# Side-chain changes in a nanobody against a bacterial DUF6883 domain-containing protein

The nanobody covered a stretch of β-sheet on its target, a bacterial DUF6883 domain-containing protein, along with neighbouring loops and a helical segment. All structures and effects were computed, and none was confirmed by experiment.

Target sequence: MNRLPNAYLAVVDESKVNAYLLSESHPAGRAKAAFFRRHGFRVAAWEVLRDALIVHGRTADVVSTIETPFGTKYILEGTLAAPDGRSPRLRTVWFVTTGETSLRLVTAYPAVGGEK

Starting nanobody: EVQLQESGGGLVQAGGSLRLSCAASGRIFSIDIMGWFRQAPGKEREFVAEIQLIGGSTYYADSVKGRFTISRDNAKNTVYLQMNSLKPEDTAVYYCAAEDSLDDYTLYWGQGTQVTVSS

Numbering was sequential along each chain and followed no antibody scheme. Initially, binder Ile33, Phe37, Ala97, Leu107 and Trp109 gathered around target Pro69, Phe70 and Phe95, while binder Ile54 and Leu102 met target Tyr20. Binder Asp32, Glu50 and Glu99 formed salt bridges with target Lys16, Arg104 and Lys73, respectively. Every change was made to the working design, the best nanobody up to that point.

## Design 1: isoleucine 33 to asparagine and leucine 107 to isoleucine

Together, these changes were predicted to be very harmful and were dropped. Both original residues had touched target Phe70. A polar amide may have suited that greasy patch poorly, but the variant could not be placed reliably, and neither change was isolated.

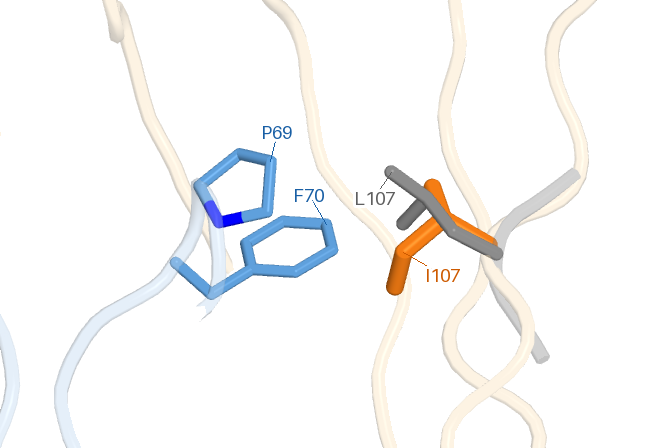
Leucine 107 to isoleucine, overlaid on the earlier pose, with the old side chain gray, the new one orange, and target Pro69 and Phe70 blue. In every panel, a dashed line is a polar contact in that particular model; the text goes by what most predictions agree on, which may be fewer bonds.

## Design 2: isoleucine 54 to tyrosine

Computed binding went down sharply with tyrosine, so isoleucine stayed. It had rested against target Lys16 and Tyr20, where a larger ring may not have fitted. The new binding arrangement was uncertain.

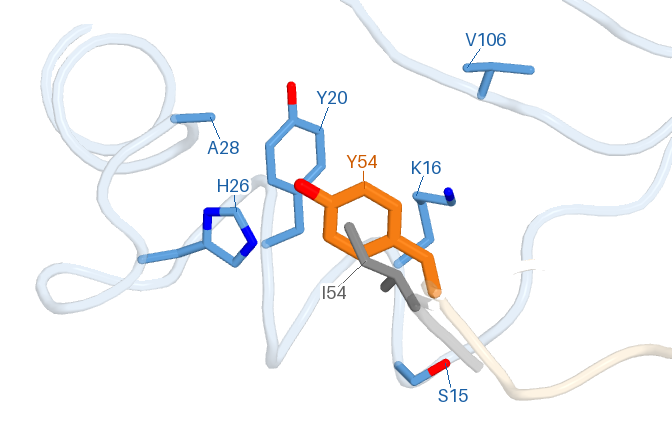
Isoleucine 54 to tyrosine, overlaid on the earlier pose beside target Lys16 and Tyr20.

## Design 3: glycine 55 to lysine

Lysine was predicted to diminish binding greatly and was discarded. Binder Gly55, in CDR2, had only grazed target Ser15. No dependable complex emerged, but the loop may have needed glycine's small size or backbone freedom.

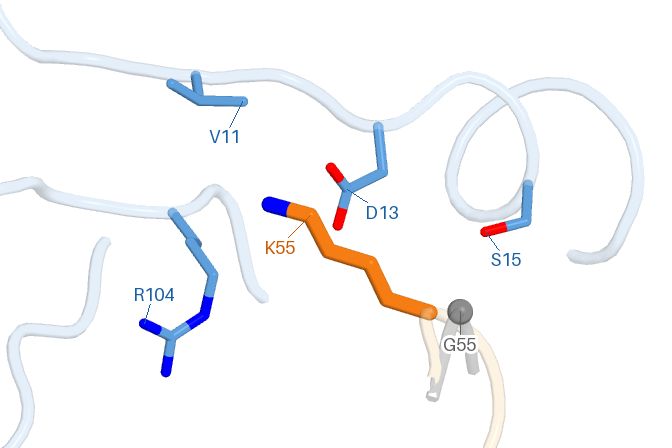
Glycine 55 to lysine, overlaid on the earlier pose near target Asp13 and Ser15.

## Design 4: isoleucine 54 to tryptophan

The modelled interaction got much weaker with tryptophan, which was not kept. Its position was uncertain, though a bulky ring again seemed a poor substitute for isoleucine against target Lys16 and Tyr20.

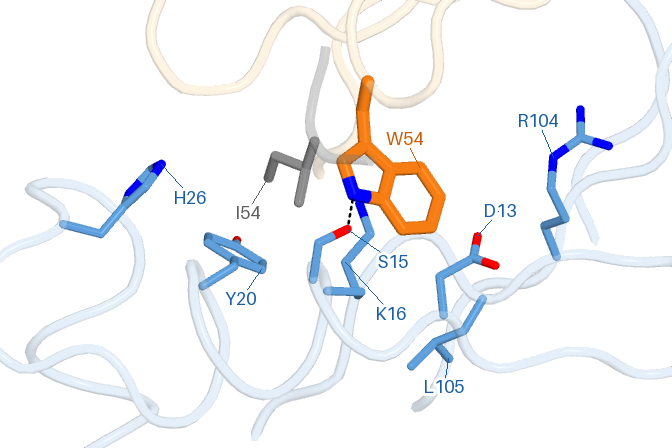
Isoleucine 54 to tryptophan, with target Lys16, Tyr20 and His26.

## Design 5: glutamate 50 to asparagine and glutamine 52 to glutamate

This pair was expected to reduce affinity severely and was rejected. Binder Glu50 had hydrogen-bonded to target Thr97 and paired with target Arg104, which also hydrogen-bonded to binder Gln52. Relocating the negative charge may have disrupted this network, although no reliable structure showed it.

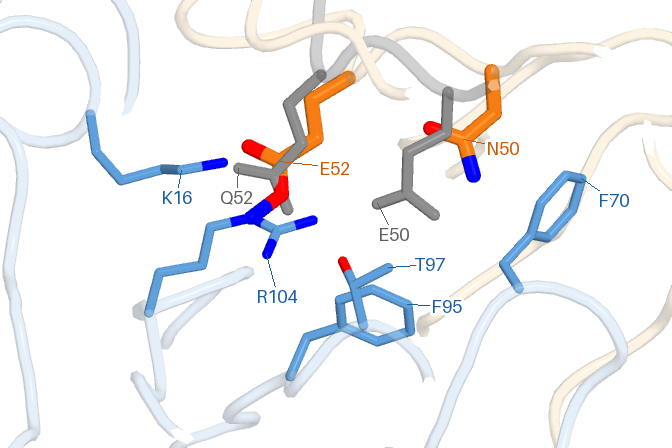
Glutamate 50 to asparagine and glutamine 52 to glutamate, near target Thr97 and Arg104.

## Design 6: serine 30 to aspartate and glycine 55 to leucine

Computed binding fell steeply, and neither change was retained. Binder Ser30 had made no lasting contact, and Gly55 had only brushed the target. Losing glycine was again a plausible cause, but the docking was uncertain and aspartate could have contributed.

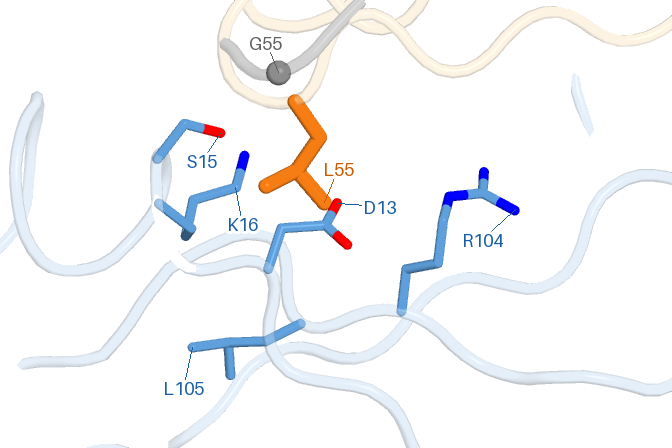
Glycine 55 to leucine, overlaid on the earlier pose near target Ser15 and Lys16.

## Design 7: isoleucine 54 to serine and serine 101 to alanine

These changes were predicted to be highly harmful, leaving the starting nanobody as the working design. Binder Ser101 had only skimmed the target's sheet, whereas serine at 54 offered less nonpolar surface than isoleucine to target Lys16 and Tyr20. That loss may have mattered, but the complex was unresolved and the effects inseparable.

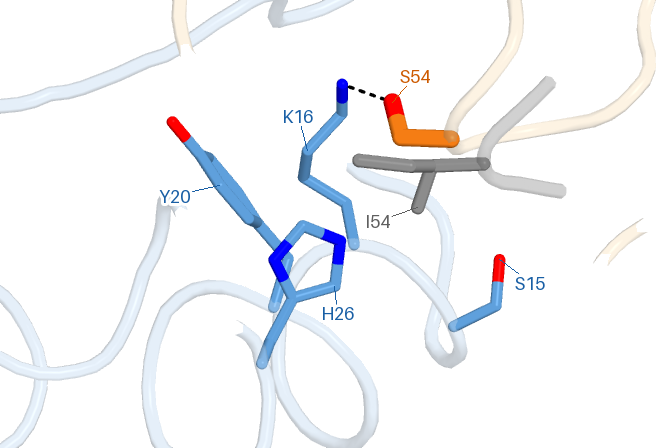
Isoleucine 54 to serine, beside target Lys16 and Tyr20.

## Design 8: phenylalanine 29 to arginine

Arginine was predicted to boost binding and entered the working design. Like phenylalanine, this CDR1 residue lay against target Pro27, but it also hydrogen-bonded to the proline's backbone. Its long chain and polar tip allowed both interactions, which may explain the gain.

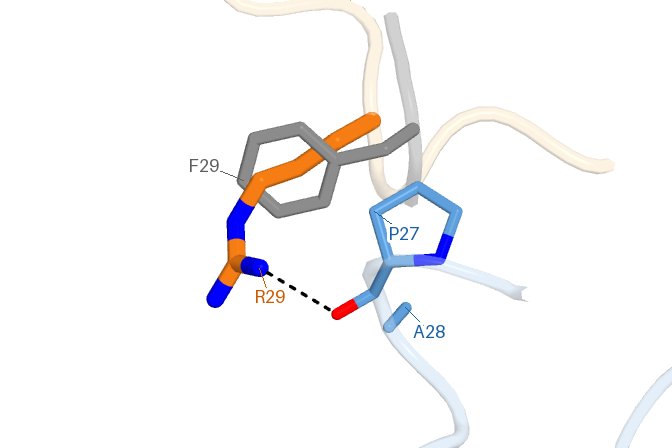
Phenylalanine 29 to arginine, beside target Pro27 and Ala28.

## Design 9: isoleucine 54 to tyrosine

Repeated alongside binder Arg29, this change again made the modelled interaction far weaker and was dropped. No trustworthy placement emerged, suggesting that the CDR1 gain could not offset disturbing isoleucine's fit against target Lys16 and Tyr20.

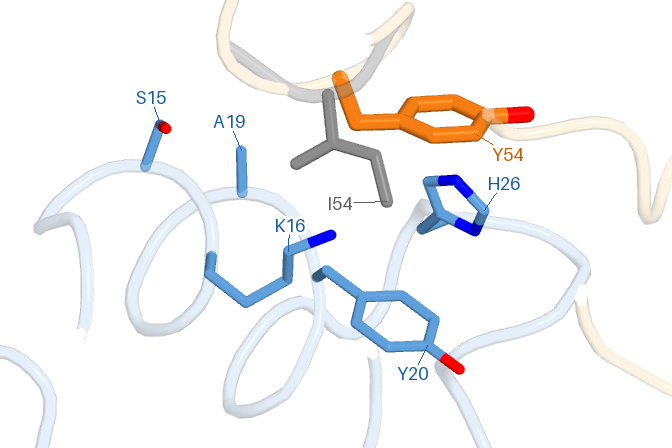
Isoleucine 54 to tyrosine, overlaid on the earlier pose near target Lys16, Ala19 and Tyr20.

## Design 10: leucine 107 to valine

Computed binding went up with valine, which was carried forward. The shorter CDR3 side chain still touched target Pro69 but no longer reached Phe70. Binder Glu99 gained a hydrogen bond to target Thr68, while binder Tyr105 lost contact with target Lys73. The benefit may therefore have come from the loop resettling.

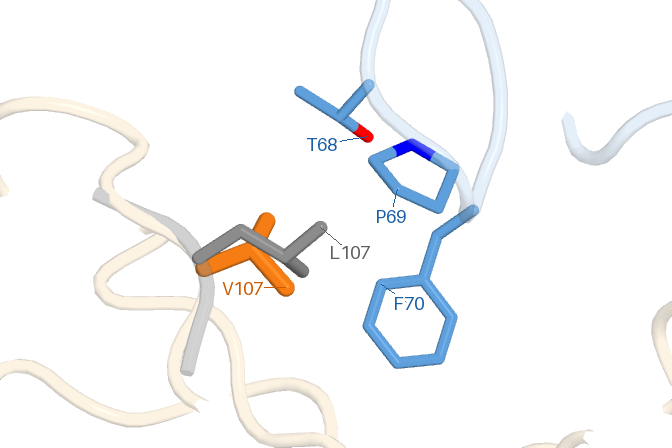
Leucine 107 to valine, with target Thr68, Pro69 and Phe70.

## Design 11: isoleucine 33 to leucine and tyrosine 59 to histidine

The combination was predicted to be helpful, and both changes joined the working design. Leucine preserved the contacts with target Phe70 and Phe95, and binder Val107 now reached that Phe70 too. Histidine only brushed target Thr97 and Arg104, giving up tyrosine's packing and its hydrogen bond to the arginine. A better hydrophobic fit may have outweighed that loss, but neither change could be credited alone.

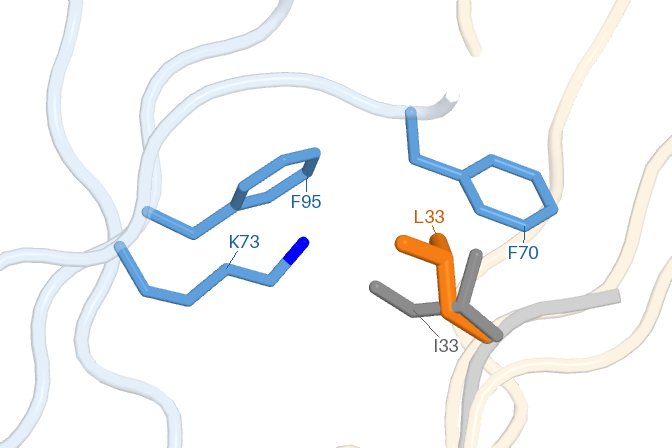
Isoleucine 33 to leucine, beside target Phe70 and Phe95.

## Design 12: valine 107 to serine

Serine was expected to reduce affinity, so valine remained. Contact with target Pro69 survived, but that with Phe70 did not, and binder Glu50 parted from target Phe95. A small polar group probably covered this nonpolar loop less well.

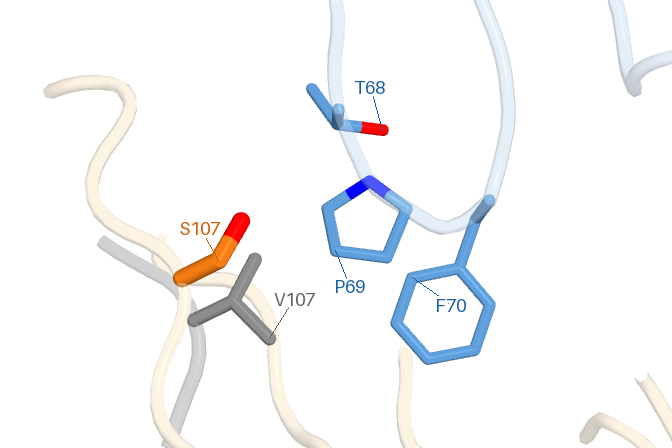
Valine 107 to serine, beside target Pro69 and Phe70.

## Design 13: serine 101 to threonine and leucine 102 to methionine

The modelled interaction got weaker with these CDR3 changes, and both were set aside. Threonine settled against target Val106, but methionine exchanged leucine's contacts with target Tyr20 and Val106 for contact with Ala28. Leaving that hydrophobic site may have been costly, though the changes were not separated.

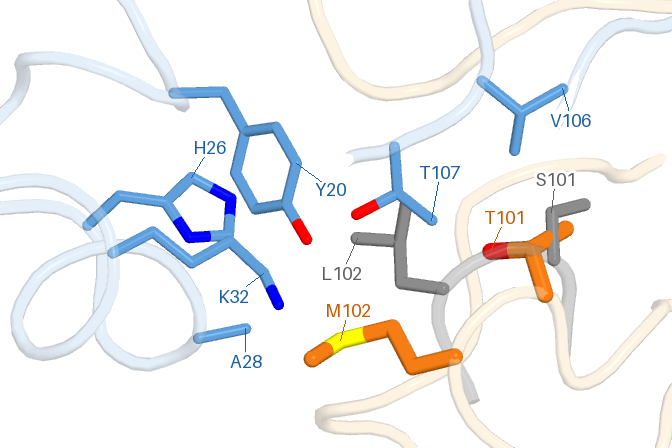
Serine 101 to threonine and leucine 102 to methionine, near target Tyr20, Ala28 and Val106.

## Design 14: tyrosine 105 to phenylalanine

This change was predicted to be harmless but offered no gain, so tyrosine stayed. The ring still met target Ile66, Lys73 and Val93, although it no longer touched Ile75. The hydroxyl therefore seemed dispensable.

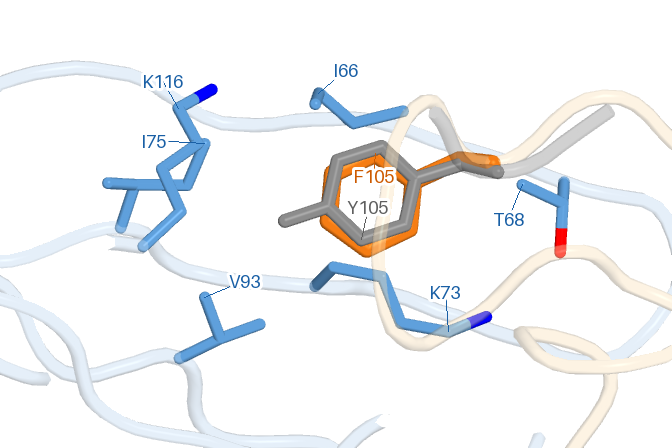
Tyrosine 105 to phenylalanine, with target Ile66, Lys73, Ile75 and Val93.

## Design 15: leucine 102 to tyrosine

Tyrosine was predicted to diminish binding and was not adopted. It kept leucine's partners, reached target Ala28 and Thr107, and hydrogen-bonded to target Lys16. However, binder Ile54 lost its hold on target Lys16 and Tyr20, suggesting that the ring gained contacts at a valuable neighbour's expense.

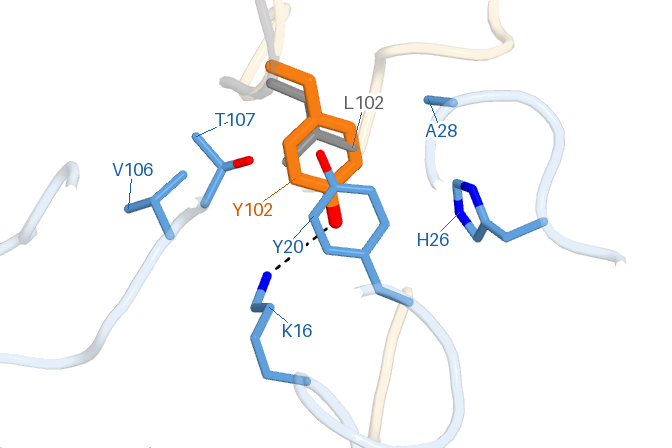
Leucine 102 to tyrosine, with target Lys16, Tyr20 and Val106.

## Design 16: tyrosine 105 to histidine

Computed binding stayed about level with histidine, and the working design stood. The smaller ring lost target Ile75 and Val93 but remained against Ile66 and Lys73. A new hydrogen bond to that lysine may have compensated.

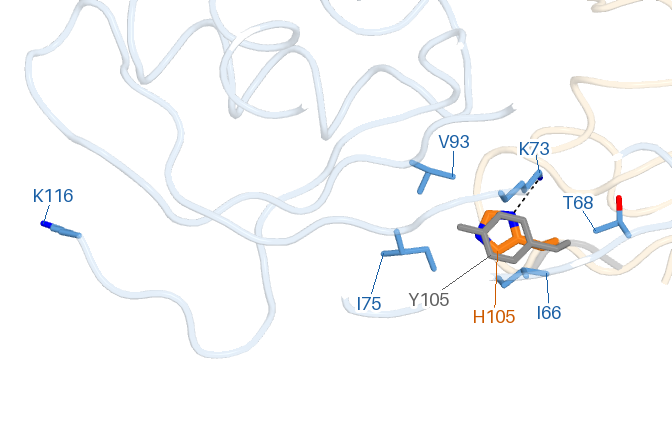
Tyrosine 105 to histidine, near target Ile66 and Lys73.

## Design 17: arginine 29 to lysine

Lysine left the expected affinity essentially unchanged, and arginine was retained. Contact with target Pro27 persisted without the backbone hydrogen bond, and binder Ile54 gained contact with target His26. A long, positively charged side chain may thus have mattered more than that particular bond.

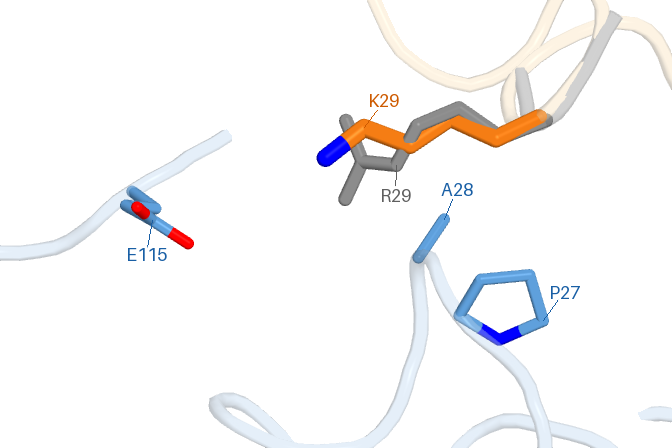
Arginine 29 to lysine, with target Pro27, Ala28 and Glu115.

## Design 18: arginine 29 to phenylalanine and leucine 33 to isoleucine

Restoring both starting residues was predicted to be very harmful, and neither was kept. Their packing partners were unchanged, but the hydrogen bond to target Pro27 disappeared, as did the backbone hydrogen bond between binder Asp103 and target Lys116. The direction agreed with design 8, although the contacts did not fully explain the size of the loss.

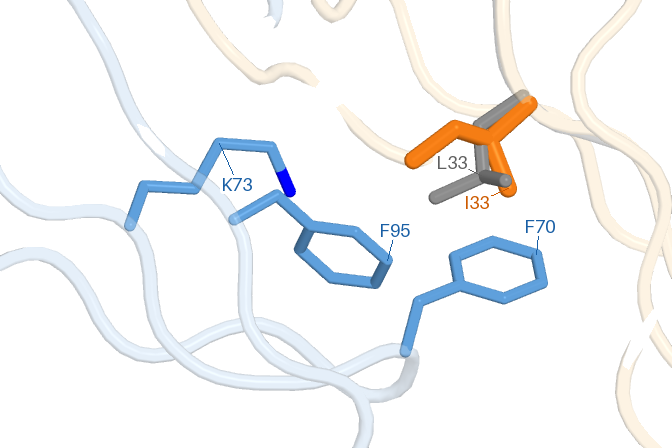
Leucine 33 to isoleucine, with target Phe70, Lys73 and Phe95.

## The final design and the target's preferences

Design 11 was the best overall, with a confidently modelled interface and far stronger predicted binding than the starting nanobody. It carried phenylalanine 29 to arginine, isoleucine 33 to leucine, tyrosine 59 to histidine and leucine 107 to valine.

Final nanobody: EVQLQESGGGLVQAGGSLRLSCAASGRIRSIDLMGWFRQAPGKEREFVAEIQLIGGSTHYADSVKGRFTISRDNAKNTVYLQMNSLKPEDTAVYYCAAEDSLDDYTVYWGQGTQVTVSS

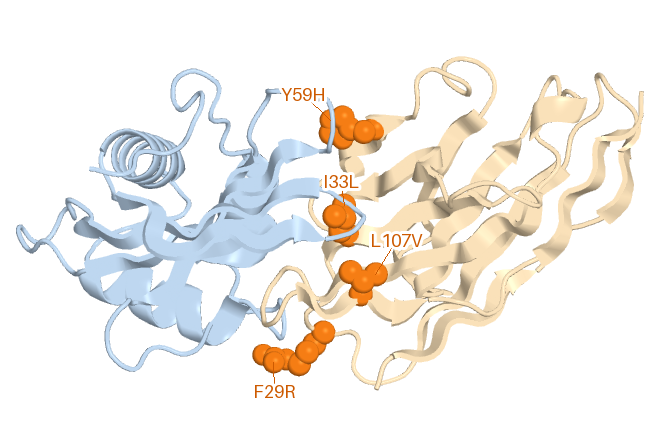
The final complex, with the target pale blue, the binder pale orange, and side chains that differ from the start as orange spheres.

The predictions favored a hydrophobic cradle around target Pro69, Phe70 and Phe95, built from binder Leu33, Phe37, Ala97, Val107 and Trp109. At binder position 107, valine did better than either leucine or serine. Around target Tyr20, they favored the branched aliphatic side chains of binder Ile54 and Leu102.

Polar contacts bordered these patches in the preferred model, with binder Asp32 and Glu99 pairing with target Lys16 and Lys73, and binder Glu50 and Ser57 hydrogen-bonding to target Thr97 and Arg104. Arginine or lysine suited binder position 29 beside target Pro27, while binder position 105 accepted tyrosine, phenylalanine or histidine.

The predictions argued against aromatic rings at binder position 54, lysine at 55, tyrosine at 102 and serine at 107. Paired changes warned less directly against asparagine at 33, serine at 54, leucine at 55, methionine at 102, and moving the negative charge from 50 to 52.